Interviewer: This target mixes greasy ground with acid. Apolar side chains lie beside aspartates and glutamates, so a binder has to cover the oily parts without leaving charges unpaired. The target is an HTH cro/C1-type domain-containing protein from Verrucomicrobiota, and the binder is a 65-residue minibinder.

Target sequence: MSRTHNKTSLPRFSALPKTYETLCRLHMPRTIHDGIELEAATEIIDLMAGHKLTKDQEDYLTTLADLVAVYEENHIDQLPKLKPHEFLAAHLDNIGMSATAWGKLIGIDRSTASRLLRGERKFNTDHIRKTAEALHIDAGLMI

Starting binder sequence: MSKIEEAAYELAKARGFAQAVIIIKKYKNDVDKNLLLKQIQKIKDKEARYKAMYWAKRFYKKYKQ

Folding the sequences together gives this model.
């Protein structure tokens, strides 16, 4: 006898379909619009993750996980937001740009650049705009 | 590349937590918590290192490992 009222309506992994088409009949991957759809997708991901998968099962899992990732990015804070100075310092290091070079690029002196990157002084809107334009990054990553 | 190196690099590329869960569980038989966290600290790209570390710690908190 099955228990209703929990998330066990899915078959166990050993009974899970092995082809992409039959997996879609069980649950059709779609754009996720709300927490109910997120939960349904997550249950399938949790069921499949860590098992030896057929090629079709891998493709299905990857597809479903990609759709979940889009939802997570838009509706759930995925990472603790780095403070703007922490983000920028990490980005400059990643692209090999010194604090001095960045400061010159946006028209501030070495001392001001260093203080901004350490968080001892806050970015103003001019700093954000010039940096986003010069480095081709989303200004929102600095807010 | 070793399995532990593969796990850390895949984790650094994960777009979200669901993908991170898939990655860590994929390597569960080759890599434990301590090995994974140690390997993540070796990632040179600071943004990738922060991301991979956040995913790993969140995974082990949720799945109690």
């Amino acid at each position: 006898m099955s228990r209703t009222h929990n998330k066990t309506s899915l078959p166990r992994f050993s009974a899970l379909p092995k082809t992409y088409e039959t997996l879609c009949r069980l649950h059709m991957p779609r754009t996720i619009h709300d927490g109910i759809e997120l939960e349904a997708a997550t249950e399938i991901i949790d069921l499949m993750a860590g098992h030896k998968l057929t090629k079709d099962q891998e493709d299905y899992l990857t597809t479903l996980a990609d759709l979940v990732a889009v939802y997570e990015e838009n509706h759930i804070d995925q990472l603790p937001k780095l403070k703007p100075h922490e983000f920028l310092a990490a980005h400059l290091d990643n692209i090999g740009m010194s604090a001095t070079a960045w400061g010159k690029l946006i028209g501030i002196d070495r001392s001001t650049a260093s203080r901004l990157l350490r968080g001892e002084r806050k970015f103003n809107t001019d700093h954000i705009r010039k940096t986003a334009e010069a480095l081709h990054i989303d200004a929102g990553l600095m807010i | 590349m070793s399995k532990i190196e593969e796990a850390a690099y895949e984790l650094a590329k994960a777009r979200g937590f669901a993908q991170a869960v898939i990655i860590i569980k994929k390597y569960k038989n080759d890599v434990d918590k301590n090995l994974l966290l140690k390997q993540i600290q070796k990632i040179k790209d600071k943004e990738a290192r922060y991301k991979a570390m956040y995913w790993a710690k969140r995974f082990y908190k949720k799945y109690k490992q």

What does the starting interface look like?

Designer: First, a caution: the structures and binding effects discussed here are all computed, and none has been measured. In the starting model, the binder's second helix and the loop before it do much of the work. Arg15 pairs with the target's Glu73 and lies against its Ala69, while Ile22 covers the target's Ile45 and Leu61. Gln19 hydrogen-bonds to the target's Asp66. On the fourth helix, Tyr54 rests on the target's Leu79 and Pro80. This design is the first reference, and each step is compared with the reference of its moment.

Interviewer: The first step is R15Y + K25G + K26L. Residue 15 is in the loop before helix 2, and the other two are on that helix. What happens?

Designer: The trio is predicted to bind far worse, so the reference stays. Before the step, Arg15 has its salt bridge to the target's Glu73, Lys25 lies on the target's Ala49, and Lys26 only grazes the target's Gly50. Afterwards the model gives no trustworthy placement for the new side chains. Tyrosine cannot replace arginine's positive charge beside Glu73, which may contribute, but the three changes are not separated.

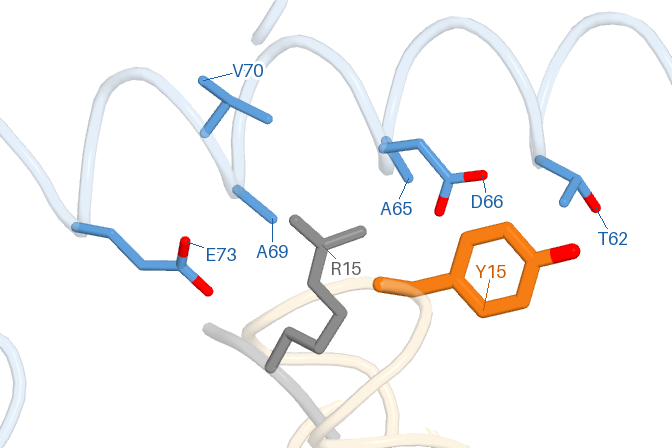
R15Y, with the old side chain in gray, the new one in orange and target residues Thr62, Ala65, Asp66, Ala69, Val70 and Glu73 in blue; the variant is laid onto the earlier design's pose. Only one of the repeated predictions is pictured each time, with dashes for its possible hydrogen bonds; the description keeps to bonds found in a majority of the models.

Interviewer: Next is G16A + A18K + K46L, at the start of helix 2 and on helix 4.

Designer: It underperforms in silico by a wide margin, and nothing is carried forward. In the reference, Gly16 lightly touches the target's Glu72, and Ala18 sits against the target's Val68 while its backbone hydrogen-bonds to Glu72. Lys46 has no lasting target contact. The new contacts cannot be read with confidence. A long, charged lysine is probably a poor substitute for alanine against Val68, though the blame could be shared.

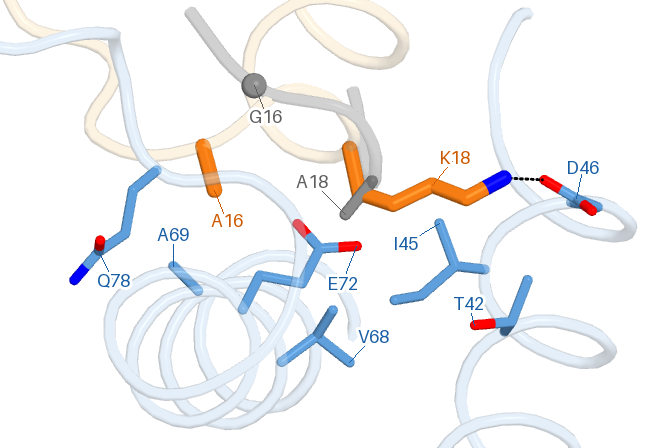
A18K and G16A, with target residues Thr42, Ile45, Asp46, Val68, Ala69, Glu72 and Gln78.

Interviewer: Then F17Y + V21T + D45S. The first two are on helix 2, the third in a loop.

Designer: No real difference is computed, so the reference is kept. Residue 17 meets the target's Glu72 through its backbone, and that hydrogen bond survives the switch from phenylalanine to tyrosine. Residue 21 brushes the target's Asp46 both as valine and as threonine, and residue 45 touches nothing steadily in either form. Elsewhere, the binder's Lys57 gains a salt bridge with the target's Asp93, without a visible net benefit. Little changes at the edited positions, which fits the flat result.

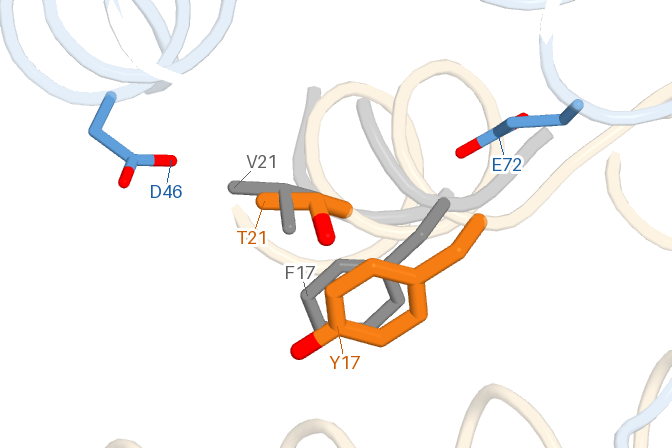
F17Y and V21T, with target residues Asp46 and Glu72; the old binder is laid onto the new pose.

Interviewer: What about F17M + D45S?

Designer: This pair is predicted to bind worse, and the reference stands. The contacts don't say why: Met17 keeps the backbone hydrogen bond to the target's Glu72, and Ser45 is as detached from the target as Asp45. D45S also appears in the previous step, which is neutral overall, but that doesn't isolate F17M as the cause.

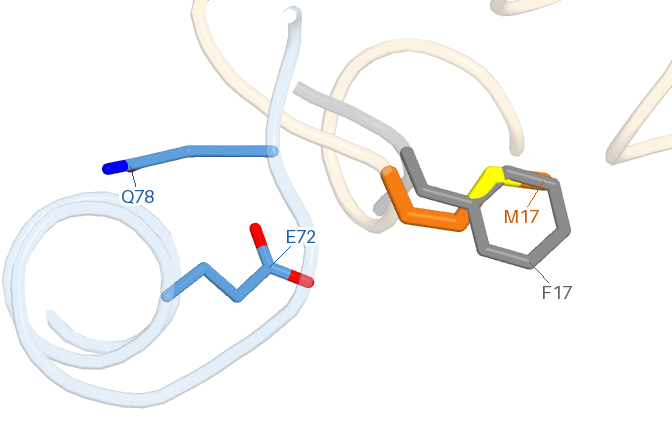
F17M, with target residues Glu72 and Gln78.

Interviewer: The next step pairs I22V on helix 2 with K46A at the start of helix 4.

Designer: The pair is computed to be favorable, and both changes enter the reference. Val22 still covers the target's Leu61 but gives up Ile45. Residue 46, without steady contact as lysine, now lightly touches the target's Leu141 as alanine. The whole pose shifts too: Gln19 gains packing on the target's Ala69, Lys28 settles on its Gly50, and Arg58 forms a salt bridge with its Asp77, while Arg15 loses its packing on Ala69. Small, uncharged alanine plausibly suits the spot near Leu141 better than lysine, but the share of each change is unknown.

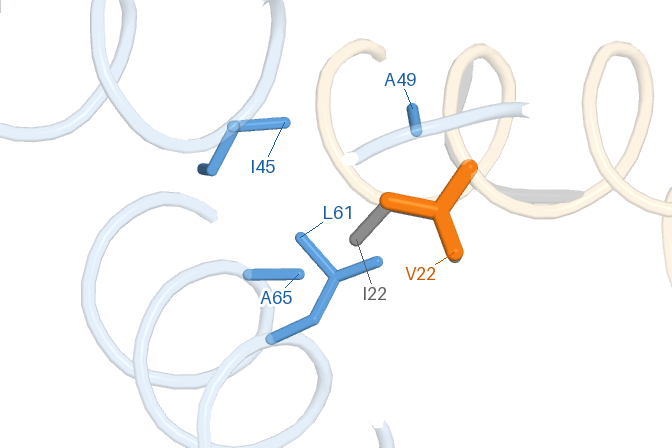
I22V, with target residues Ile45, Ala49, Leu61 and Ala65; the old binder is laid onto the new pose.

Interviewer: From that new reference comes R15G + A18E + Q41L, which adds a position on helix 3.

Designer: Together they are predicted to destabilize the complex badly, so none is retained. In the reference, Arg15 makes only light contact with the target's Asp66, Ala69, Val70 and Glu73. Ala18 packs on Val68 and keeps its backbone bond to Glu72, and the side chain of Gln41 hydrogen-bonds to the backbone of the target's Asn94. No reliable pose shows what replaces these contacts. Leucine cannot make glutamine's hydrogen bond, which is one likely cost among several possible ones.

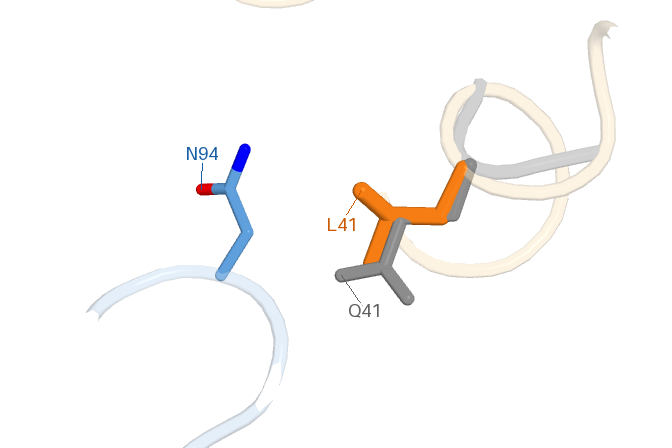
Q41L, with target residue Asn94; the variant is laid onto the earlier design's pose.

Interviewer: And G16Y + Y54F, one in the loop before helix 2 and one on helix 4?

Designer: Affinity is expected to be reduced strongly, and the reference holds. Gly16 starts with only slight contact to the target's Ala69 and Glu72, whereas Tyr54 packs on Leu79 and Pro80. The variant's placement is too uncertain to compare. Tyrosine is far bulkier than glycine, so crowding at position 16 is a reasonable suspicion, but Y54F can't be cleared.

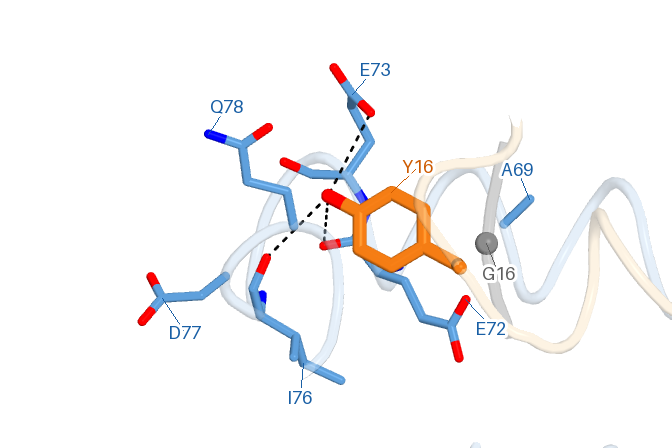
G16Y, with target residues Ala69, Glu72, Glu73, Ile76, Asp77 and Gln78.

Interviewer: Now I4V + N29D + W55F, spread over helix 1, a loop and helix 4.

Designer: This set outperforms the reference in silico, and all three changes are carried forward. The contacts alone would not suggest it. Residues 4 and 29 have no steady target contact before or after. Trp55 packs on the target's Leu79, but Phe55 makes no lasting contact, and the salt bridge from Arg58 to the target's Asp77 disappears. The gain remains unexplained and belongs to the set as a whole.

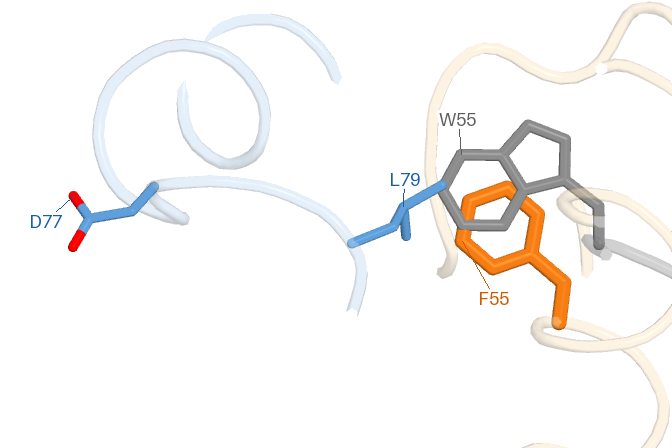
W55F, with target residues Asp77 and Leu79.

Interviewer: F17Y returns, this time with K51R on helix 4.

Designer: The combination is predicted to bind worse, so neither change is kept. Tyr17 preserves the backbone hydrogen bond to the target's Glu72, and Arg51 packs on the target's Leu79 just as Lys51 does. Nothing in these contacts accounts for the loss. F17Y is part of a neutral set earlier, so its effect may depend on its company.

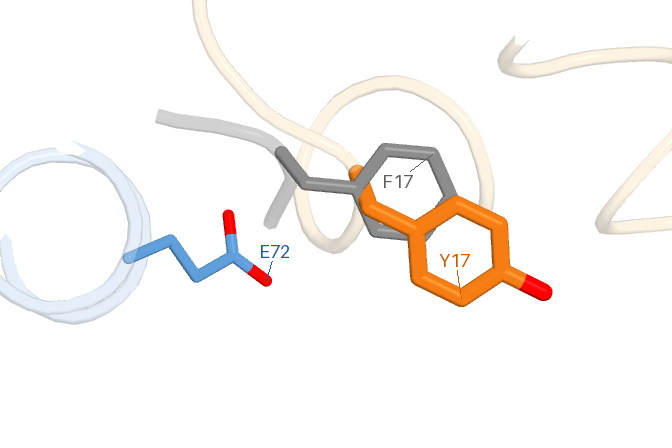
F17Y, with target residue Glu72.

Interviewer: F17L + Q19V keeps the focus on helix 2. How does it fare?

Designer: It is computed to be strongly unfavorable, and the reference is unchanged. Leu17 retains the backbone bond to the target's Glu72. The visible loss is at position 19: glutamine packs on the target's Ala65 and Ala69 and hydrogen-bonds to Asp66, while valine keeps only Ala65. Valine's side chain cannot hydrogen-bond, so losing the link to Asp66 probably hurts, although F17L may add to the damage.

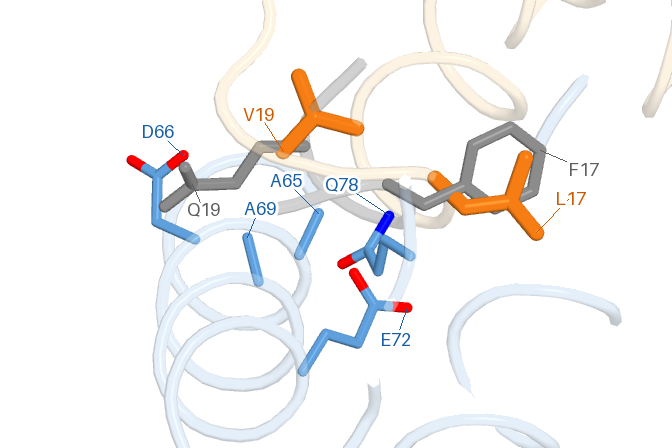
Q19V and F17L, with target residues Ala65, Asp66, Ala69, Glu72 and Gln78.

Interviewer: The following step is R15A + R49L + Y50K, the last two side by side on helix 4.

Designer: The complex is predicted to be greatly destabilized, and the changes are dropped. Arg15 has packing and a salt bridge at the target's Glu73; Ala15 merely grazes Ala69. Tyr50 packs on the target's Leu79 and Leu82, while Lys50 only skims Leu82 and Leu141. Leu49 does gain packing on Phe87 and Leu141, where Arg49 lightly touches Ala90 and Asn94. The pose shifts, bringing the binder's Leu37 onto the target's Asn94 and Gln41 onto its His91. These gains evidently don't compensate, perhaps because alanine has no charge to offer Glu73.

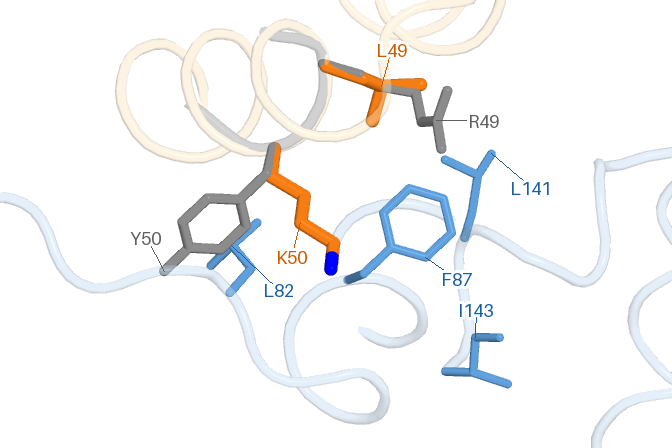
Y50K and R49L, with target residues Leu82, Phe87, Leu141 and Ile143; the old binder is laid onto the new pose.

Interviewer: Position 49 comes up again in N34E + R49Q + K61E, with residue 34 on helix 3 and 61 on helix 4.

Designer: The trio is expected to enhance affinity, and it becomes part of the reference. Arg49 only brushes the target's Ala90 and Asn94, whereas Gln49 hydrogen-bonds to His91. Nearby, Ala46 gains packing on the target's Ile137 and Tyr50 on its Ala90. Residues 34 and 61 hold no steady target contact in either form. Glutamine's polar, uncharged side chain appears to suit the place beside His91, though the other two changes may also matter.

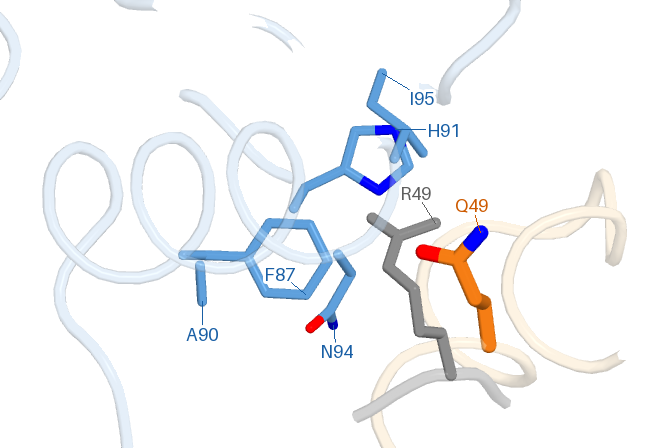
R49Q, with target residues Phe87, Ala90, His91, Asn94 and Ile95.

Interviewer: I23V + L36I + K64E touches helix 2, helix 3 and the final loop. Does it matter?

Designer: It is predicted to bind about as well as the reference, which therefore stays. None of the three positions has a steady target contact before or after. Two are swaps between similar apolar side chains, and the third reverses a charge away from the modelled contacts, so a neutral result is unsurprising.

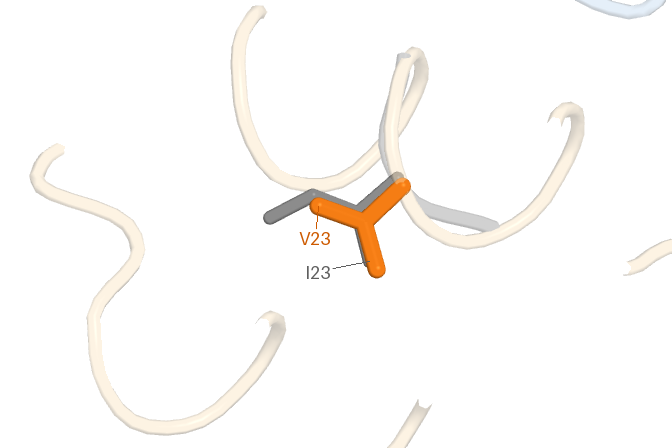
I23V, with no target residue close enough to be drawn.

Interviewer: And K13Q + L35E, on helices 1 and 3?

Designer: The computed effect is again negligible, and neither change is adopted. Lys13 and Leu35 make no lasting target contact, nor do Gln13 and Glu35. At the interface there is simply nothing to gain or lose here.

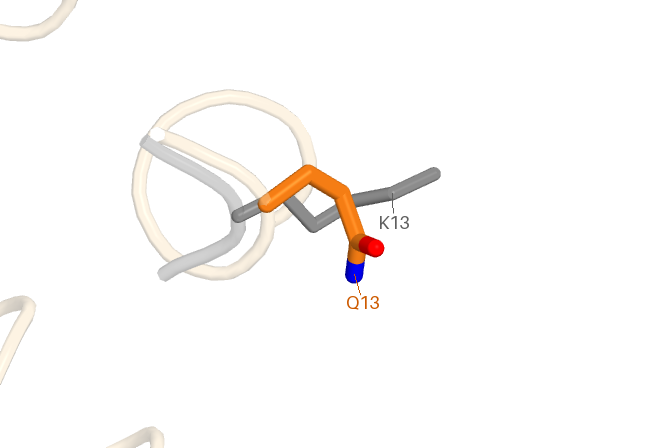
K13Q, with no target residue close enough to be drawn.

Interviewer: Next is R15H + Q49R + F55V, which puts arginine back at position 49.

Designer: It underperforms in silico by a large margin, so the reference is untouched. Arg15 now pairs with the target's Glu73 and also makes a backbone hydrogen bond to Gln78; His15 just grazes Ala69 and Leu79. Arg49 loses glutamine's bond to His91. Val55 packs on the target's Leu79, where Phe55 packs on Gln78. Other contacts go as well: Phe17's backbone bond to Gln78, Ala46's packing on Ile137 and Glu47's on Leu141. Losing the charge pairing at Glu73 is a plausible cause, but not an isolated one.

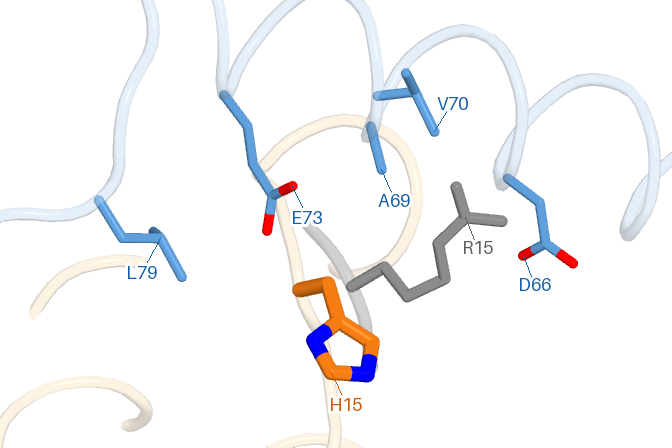
R15H, with target residues Asp66, Ala69, Val70, Glu73 and Leu79.

Interviewer: What does F17N + M53Q do, on helices 2 and 4?

Designer: This pair is predicted to bind worse, and the reference remains. Asn17 keeps both backbone hydrogen bonds, to the target's Glu72 and Gln78. Gln53 stays packed on the target's Asn94 and even adds a hydrogen bond to it. The listed contacts therefore don't explain the decline.

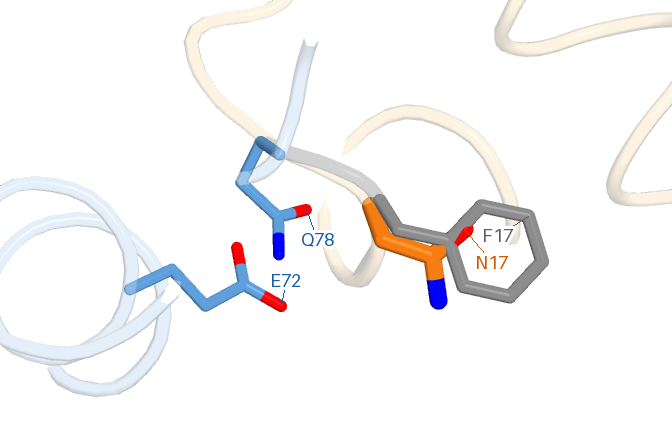
F17N, with target residues Glu72 and Gln78.

Interviewer: That leaves R15F + K25N, in the loop before helix 2 and on the helix itself.

Designer: It is computed to be unfavorable, and neither change is accepted. Phe15 barely reaches the target's Gln78 and loses the salt bridge to Glu73. Asn25 looks good in isolation: it still packs on Ala49, and its side chain hydrogen-bonds to the backbone of the target's Met48, Gly50 and His51. Ala18 gains packing on Ala65, and Val21 on Ile45 and Ala49. Yet Phe17 and Ala18 lose their backbone bonds to Glu72, and Gln19 loses its packing on Ala65. An uncharged phenylalanine facing Glu73 likely contributes to the deficit.

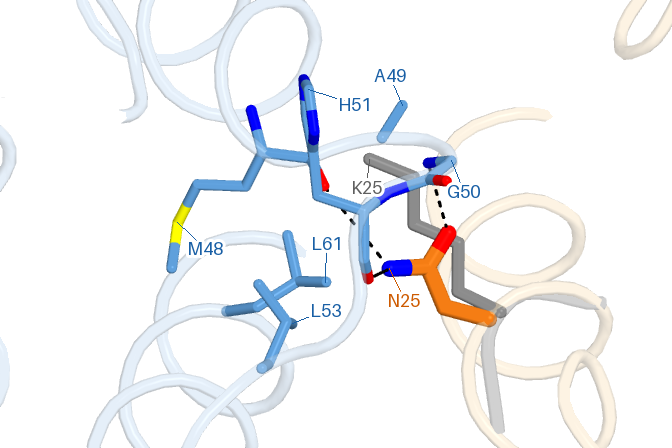
K25N, with target residues Met48, Ala49, Gly50, His51, Leu53 and Leu61; the old binder is laid onto the new pose.

Interviewer: So which design stands at the end?

Designer: The reference carrying I4V, I22V, N29D, N34E, K46A, R49Q, W55F and K61E is the overall best, and it is predicted to bind far better than the starting design.

Final binder sequence: MSKVEEAAYELAKARGFAQAVVIIKKYKDDVDKELLLKQIQKIKDAEAQYKAMYFAKRFYEKYKQ

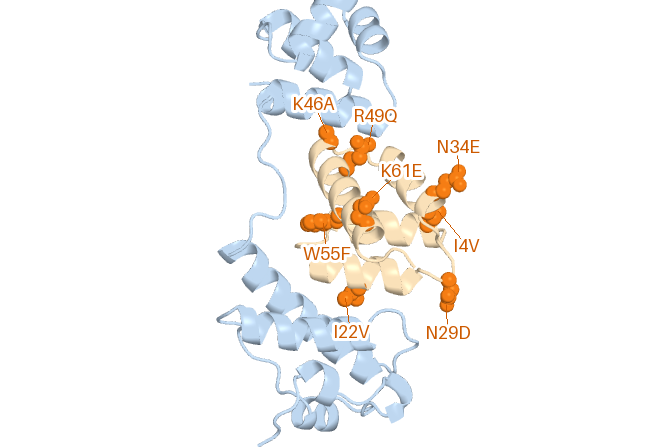
The whole final complex, with the target in pale blue, the binder in pale orange and the side chains that differ from the start as orange spheres.

Interviewer: What does this target want from a binder?

Designer: The predictions favor a positive charge at position 15, facing the target's Glu73. Tyrosine, glycine, alanine, histidine and phenylalanine all appear there in losing sets, though never alone. Position 19 favors a side chain that can both pack on Ala65 and Ala69 and hydrogen-bond to Asp66, as glutamine does. Beside them, small residues look safest: glycine at 16 and alanine at 18, since the bulkier or charged replacements all fall in poor combinations.

Interviewer: And the rest of the surface?

Designer: Valine at 22 covers Leu61 in the best design, and alanine at 46 fits against Phe87 and Ile137. On the same face, the predictions favor glutamine at 49 for His91 and an aromatic tyrosine at 50 for Leu82, Phe87 and Ala90. Gln41 is worth keeping for its bond to the backbone of Asn94, and Tyr54 for its packing on Leu79 and Pro80, though the evidence for both comes from mixed sets. Phenylalanine is the safest choice at 17: no substitute improves the prediction, even though the backbone bond to Glu72 usually survives. What to avoid is trading the charge at 15 for neutral bulk, crowding positions 16 and 18, or judging a change by one attractive new contact. Asn25 and Gln53 both gain hydrogen bonds within sets that are predicted to bind worse.